Q: What chemical problem does a binder face on this Mutator family transposase from Eubacteriales?

A: The site mixes oily side chains with charged and polar ones across helices, loops and a little strand. A binder must cover the oily patches without depriving polar groups of partners. All structures and binding effects here are computed, and none is measured.

Q: The target sequence is: MKNRNHGLSEKEMELVQLLMADCETTGVIQAKLKRLFVGTIEQMLEAEMDEHLGYEKNSALGNNSGNSRNGYGKKTITSDYGECEISVPRDRNGEFEPKVIP

The starting minibinder, our first reference, is: SEEEEEEAAAEAAGGKAEKLLALVIILTAELKQLKKMLRRFERRYRRRRRRNGGKRGKKVEKAFKRNEKIIDLLIRVARSLEKEVEEEAEEEEQ

How do they meet?

A: The binder's first helix runs from the target's Ile29 past Phe37 to the loop around Lys99. Its second runs back from the target's Glu51 past Met44 and Val16 to His6.

Q: What happens with aspartate in place of Glu30 and glutamine in place of Lys59?

A: The calculation rates this mutant level with the reference. In the binder's first helix, the shorter Asp30 keeps the hydrogen bond to the target's Gln30 but no longer reaches Ile29. In its second, Gln59 stops leaning on the target's Asp50 and Glu51 yet keeps the hydrogen bond to Glu51, which uses the binder's backbone.

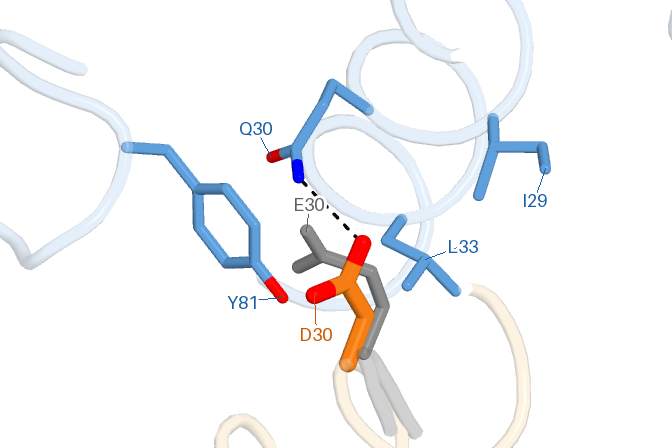
Aspartate in place of Glu30 near the target's Ile29, Gln30 and Leu33, with the old side chain gray, the new orange and the target blue. The close-ups each come from a single predicted structure, whose polar contacts are dashed; the discussion ignores those that don't recur across predictions.

Q: And valine in place of Met37, with asparagine in place of Glu88?

A: Predicted binding is about the same. Val37, midway along the binder's first helix, gives up the target's Ser79 but still meets Phe37, Asp80 and Tyr81, so a smaller nonpolar group seems sufficient. Binder position 88 only grazes the start of the target chain either way.

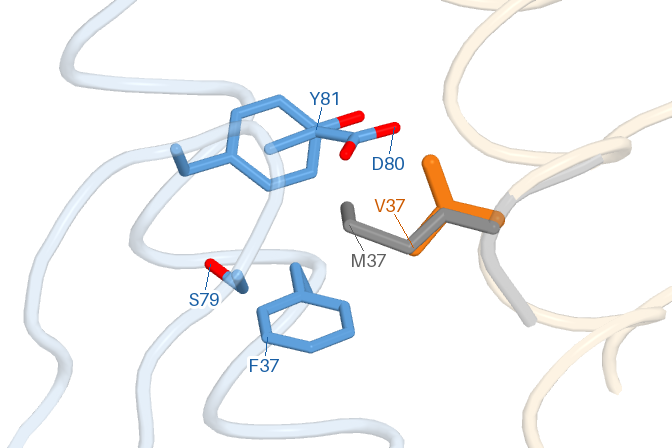
Valine in place of Met37 beside the target's Phe37, Ser79, Asp80 and Tyr81.

Q: What about methionine in place of both Leu20 and Leu73?

A: The calculation has no preference. Binder position 20 still just brushes the target's Met20, and position 73, in the second helix, still rests on the target's Glu12 and Leu15. Both swaps roughly preserve size and oiliness.

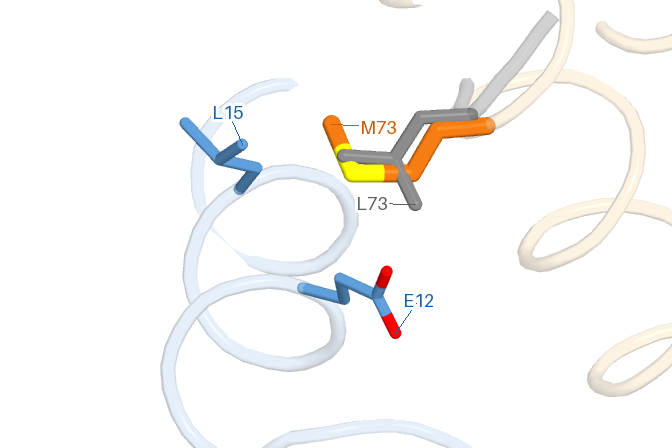
Methionine in place of Leu73 beside the target's Glu12 and Leu15.

Q: How does tyrosine in place of Met37 fare with lysine in place of Phe41?

A: A weaker binder is expected. The binder's Tyr37 keeps methionine's partners and adds a hydrogen bond to the backbone of the target's Asp80. Lys41, however, finds no steady contact where phenylalanine covered the target's Phe37, Ile41 and Ile77. Uncovering that oily patch may be the cost, though the swaps are not separated.

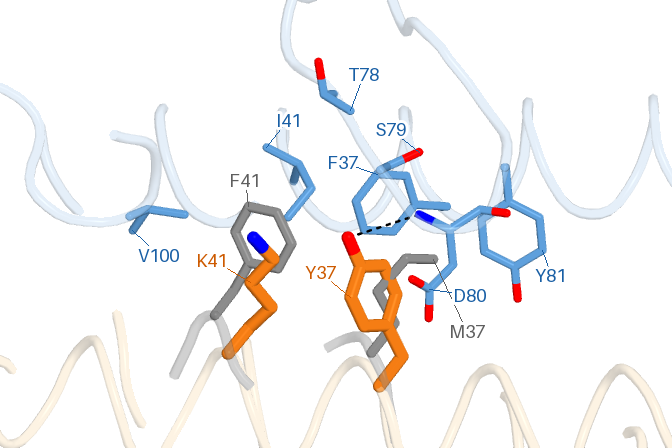
Tyrosine in place of Met37 and lysine in place of Phe41 near the target's Phe37, Ile41 and Asp80.

Q: What of glutamate in place of Gln33 and tyrosine in place of Glu91?

A: Neither favored nor disfavored by the calculation, this mutant leaves the reference standing. The binder's Gln33 only skims the target's Asp80, and Glu33 has no lasting partner. Nor does binder position 91, before or after, so there is little to lose.

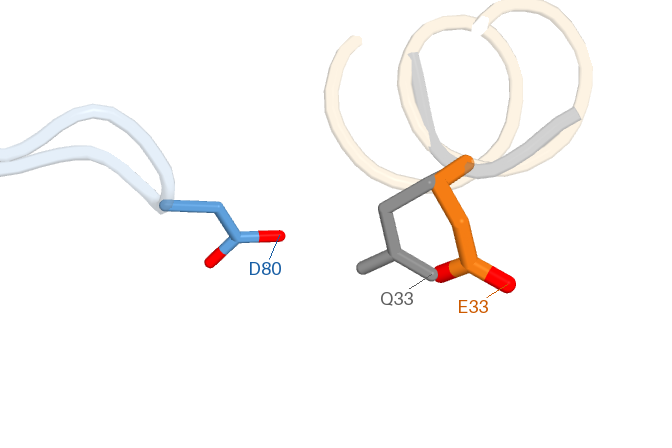
Glutamate in place of Gln33 near the target's Asp80.

Q: Suppose glutamate goes in place of Phe41 and phenylalanine in place of Leu74?

A: No real change in binding is expected. The binder's Glu41 loses the target's Ile77 but, unlike lysine, stays against Phe37 and Ile41. In the second helix, Phe74 keeps the target's Leu15 and adds Leu19, perhaps compensating. Position 41 evidently need not be aromatic in this pairing.

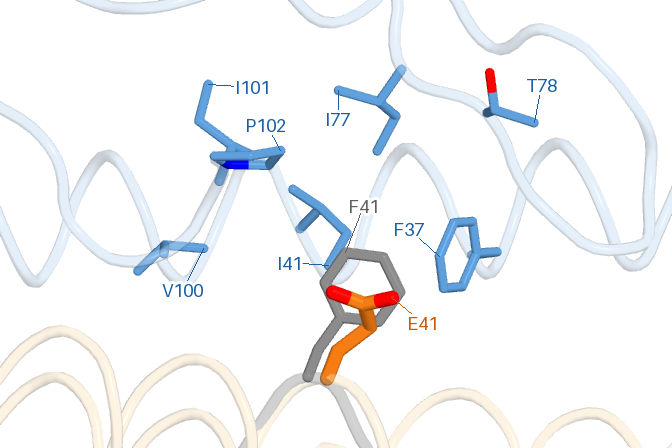
Glutamate in place of Phe41 near the target's Phe37, Ile41 and Ile77.

Q: What comes of isoleucine in place of Val60 and methionine in place of Ala63?

A: The calculation puts it on a par with the reference. Early in the binder's second helix, Ile60 trades the target's Glu48 for Met44 while keeping Ala47. Met63 lies across the target's Gln43, Met44 and Ala47, where alanine hardly reached. The contacts don't explain why this extra coverage earns nothing.

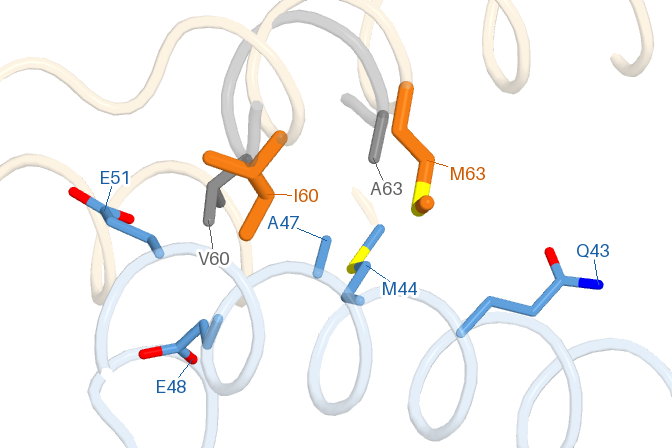
Isoleucine in place of Val60 and methionine in place of Ala63 near the target's Gln43, Met44 and Ala47.

Q: And tyrosine in place of both Arg48 and Phe64?

A: Again, similar binding is expected. The binder's Tyr48 stays against the target's Lys99 but loses arginine's hydrogen bonds to the backbone of Lys99 and Ile101. The binder's Arg44 now bonds to that Lys99 backbone, possibly filling in. Its Tyr64 sits on the target's Met44 as phenylalanine does.

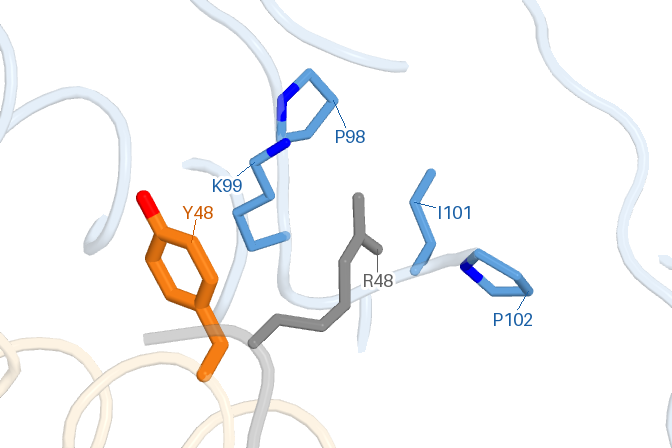
Tyrosine in place of Arg48 beside the target's Pro98, Lys99 and Ile101.

Q: What about tyrosine in place of Leu81 and leucine in place of Lys83?

A: This mutant is favored by the calculation and becomes the reference. Late in the binder's second helix, Tyr81 keeps leucine's contact with the target's Val16 and extends to Met13. Leu83 settles on the target's His6, where lysine had no steady partner, and the binder's Glu87 gains a hydrogen bond to that histidine. Wider coverage probably helps, though neither swap can take sole credit.

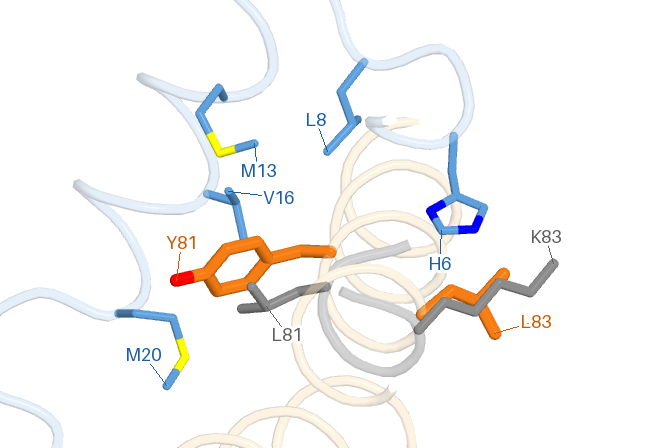
Tyrosine in place of Leu81 and leucine in place of Lys83 near the target's His6, Met13 and Val16.

Q: What follows from phenylalanine in place of both Leu34 and the binder's Tyr81?

A: The calculation disfavors it. In the binder's first helix, Phe34 keeps the target's Leu36 and Phe37 and adds the target's Tyr81, but the binder's Leu31 and Leu38 lose the target's Leu33 and Phe37 respectively. The binder's Phe81 still meets the target's Met13 and Val16. Crowding at 34 or the missing hydroxyl at 81 could be responsible.

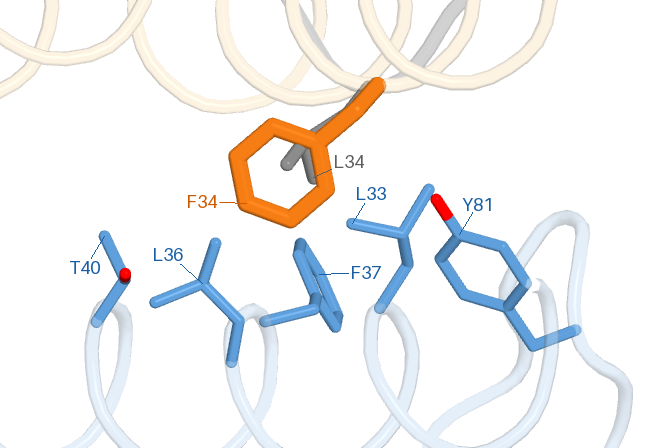
Phenylalanine in place of Leu34 among the target's Leu33, Leu36, Phe37 and Tyr81.

Q: And glycine in place of Leu34, with valine in place of Phe41?

A: It is expected to bind about as well as the reference. The binder's Gly34 gives up the target's Leu36 and Phe37, but its backbone hydrogen-bonds to the target's Tyr81. Val41 keeps the target's Ile41 and meets Val100, losing Phe37, Ile77 and Ile101. New polar contacts may offset the lost packing.

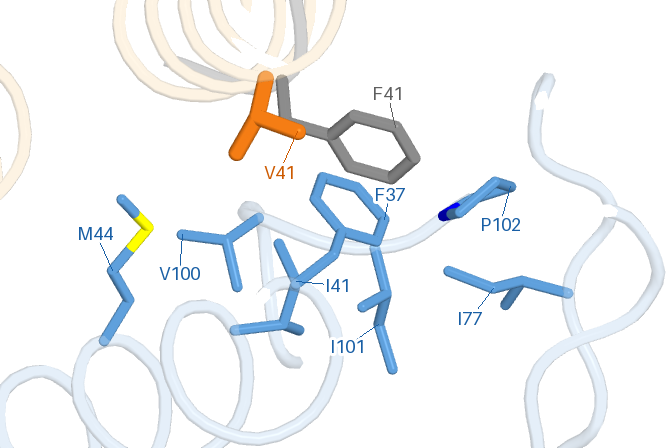
Valine in place of Phe41 near the target's Phe37, Ile41 and Val100.

Q: How about tryptophan in place of both Arg48 and Asn52?

A: A much weaker binder is expected. Near the end of the binder's first helix, Trp48 abandons arginine's hydrogen bonds to the backbone of the target's Pro98, Lys99 and Ile101, lying instead on Glu48, Glu51 and Val100. Trp52 stays on the target's Lys99, and the whole binder shifts. The Tyr48 mutant tolerates losing such bonds, so the combined bulk is the likelier trouble.

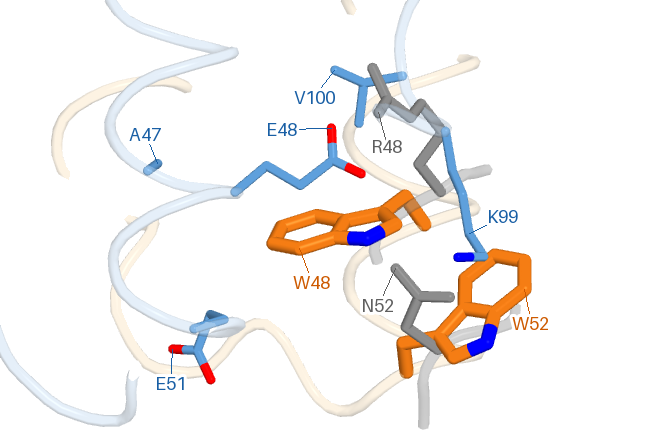
Tryptophan in place of Arg48 and Asn52 near the target's Glu48, Glu51, Lys99 and Val100, with the old binder laid onto the new pose.

Q: What happens with isoleucine in place of Met37 and tyrosine in place of Phe64?

A: The calculation finds little to choose between mutant and reference. Like valine, the binder's Ile37 keeps the target's Phe37, Asp80 and Tyr81 while releasing Ser79. Its Tyr64 again rests on the target's Met44. Both positions seem to accept similar side chains.

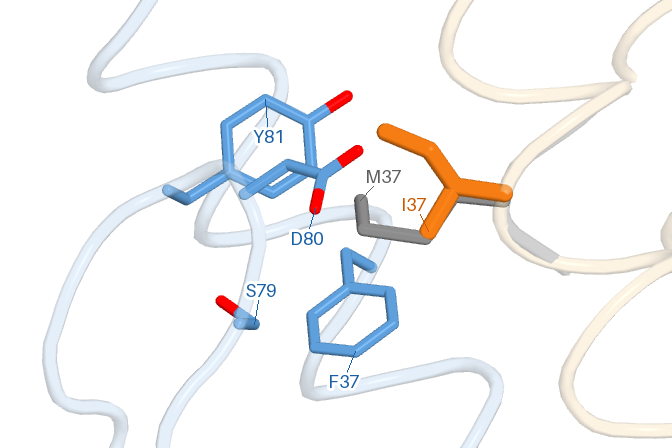
Isoleucine in place of Met37 beside the target's Phe37, Asp80 and Tyr81.

Q: And aspartate in place of Tyr45, with glutamine in place of the binder's Tyr81?

A: This mutant is strongly disfavored by the calculation. The binder's Tyr45, in the first helix, lies on the target's Glu48, Lys99 and Val100, and its Tyr81 on Met13 and Val16. Neither smaller polar replacement holds any steady contact. Losing ring packing at distant ends of the site plausibly explains the drop, with each swap's share unknown.

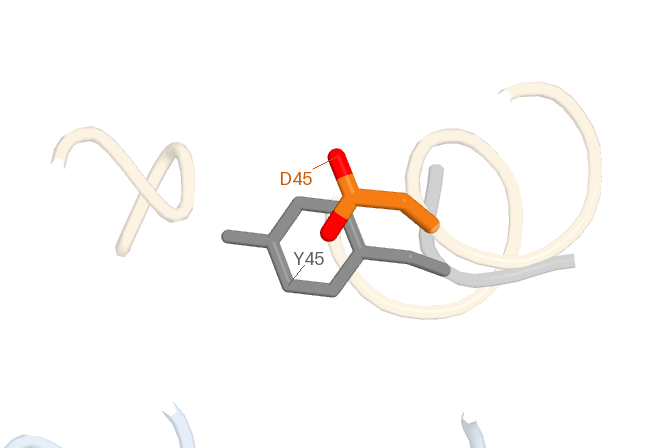
Aspartate in place of Tyr45, with the old binder laid onto the new pose and no target residue close enough to draw.

Q: What of asparagine in place of Met37 and phenylalanine in place of Val77?

A: Binding is expected to be far weaker. The binder's Asn37 retains only the target's Phe37, and its neighbor Arg40 loses the salt bridge to the target's Asp80. In the second helix, Phe77 keeps the target's Leu8 and Val16 but trades Glu12 for Met20. Polarity at 37, bulk at 77 or both may be at fault.

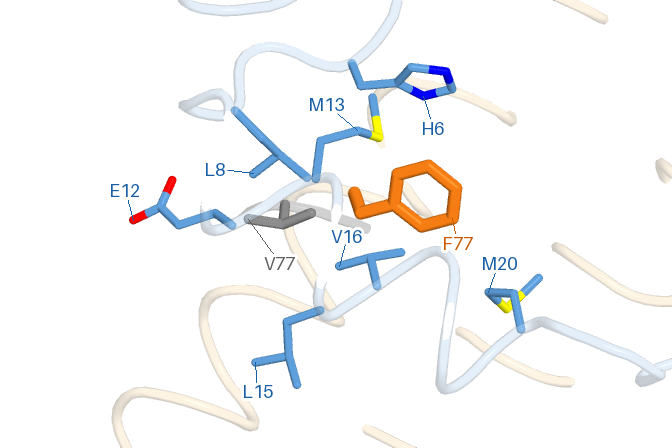
Phenylalanine in place of Val77 among the target's Leu8, Glu12, Val16 and Met20.

Q: What about alanine in place of Lys62 and valine in place of Glu84?

A: This is expected to be a stronger binder, and it becomes the reference. Binder position 62 has no steady target contact either way. Late in the second helix, Glu84 touches the target's Asn5, whereas Val84 also reaches His6 and Met13. A compact nonpolar group plausibly suits that spot, although Ala62, which suits helices, could contribute indirectly.

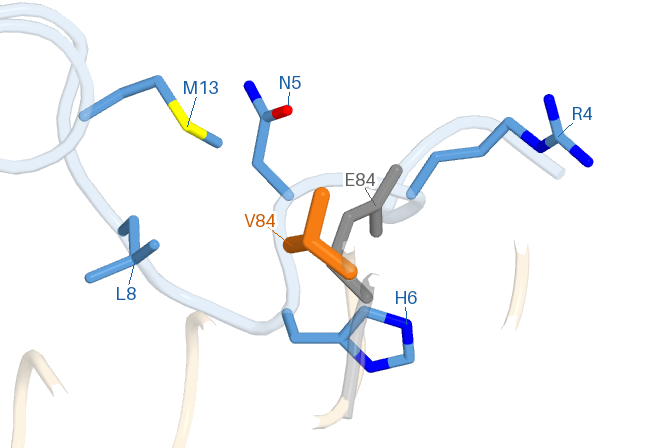
Valine in place of Glu84 near the target's Asn5, His6 and Met13.

Q: Which design is best overall?

A: The predictions favor that mutant over the start, and its modelled interface is confident. It carries Ala62, Tyr81, Leu83 and Val84, and reads: SEEEEEEAAAEAAGGKAEKLLALVIILTAELKQLKKMLRRFERRYRRRRRRNGGKRGKKVEAAFKRNEKIIDLLIRVARSYELVVEEEAEEEEQ

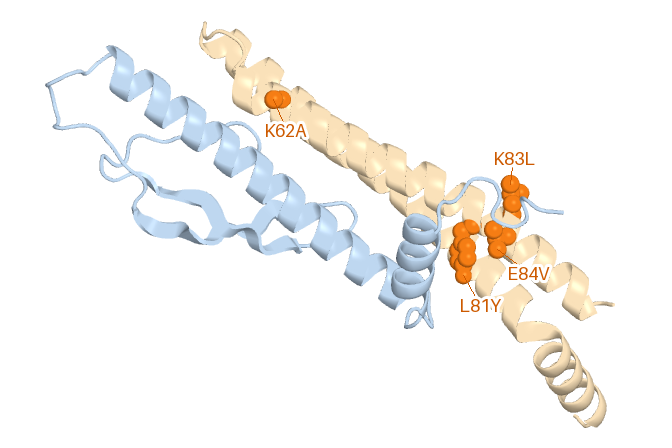
The final complex, with the target pale blue, the binder pale orange and side chains that differ from the start as orange spheres.

Q: What does this target want from a binder?

A: The predictions favor covering the target's His6, Met13 and Val16 with tyrosine at binder position 81 and nonpolar side chains at 83 and 84, next to a compact Val77. Around the target's Phe37, they accept methionine, valine or isoleucine at binder position 37, while 34 and 41 can shrink together. The favored design also keeps its Arg40 paired with the target's Asp80, Phe64 on Met44, and Tyr45 and Arg48 against the Lys99 loop.

The combinations to avoid, by these predictions, are tryptophans at binder positions 48 and 52, small polar groups at 45 and 81, and asparagine at 37 with phenylalanine at 77. Less costly but still disfavored are tyrosine at 37 with lysine at 41, and phenylalanines at 34 and 81. Since every swap comes paired, advice on any single position remains an inference.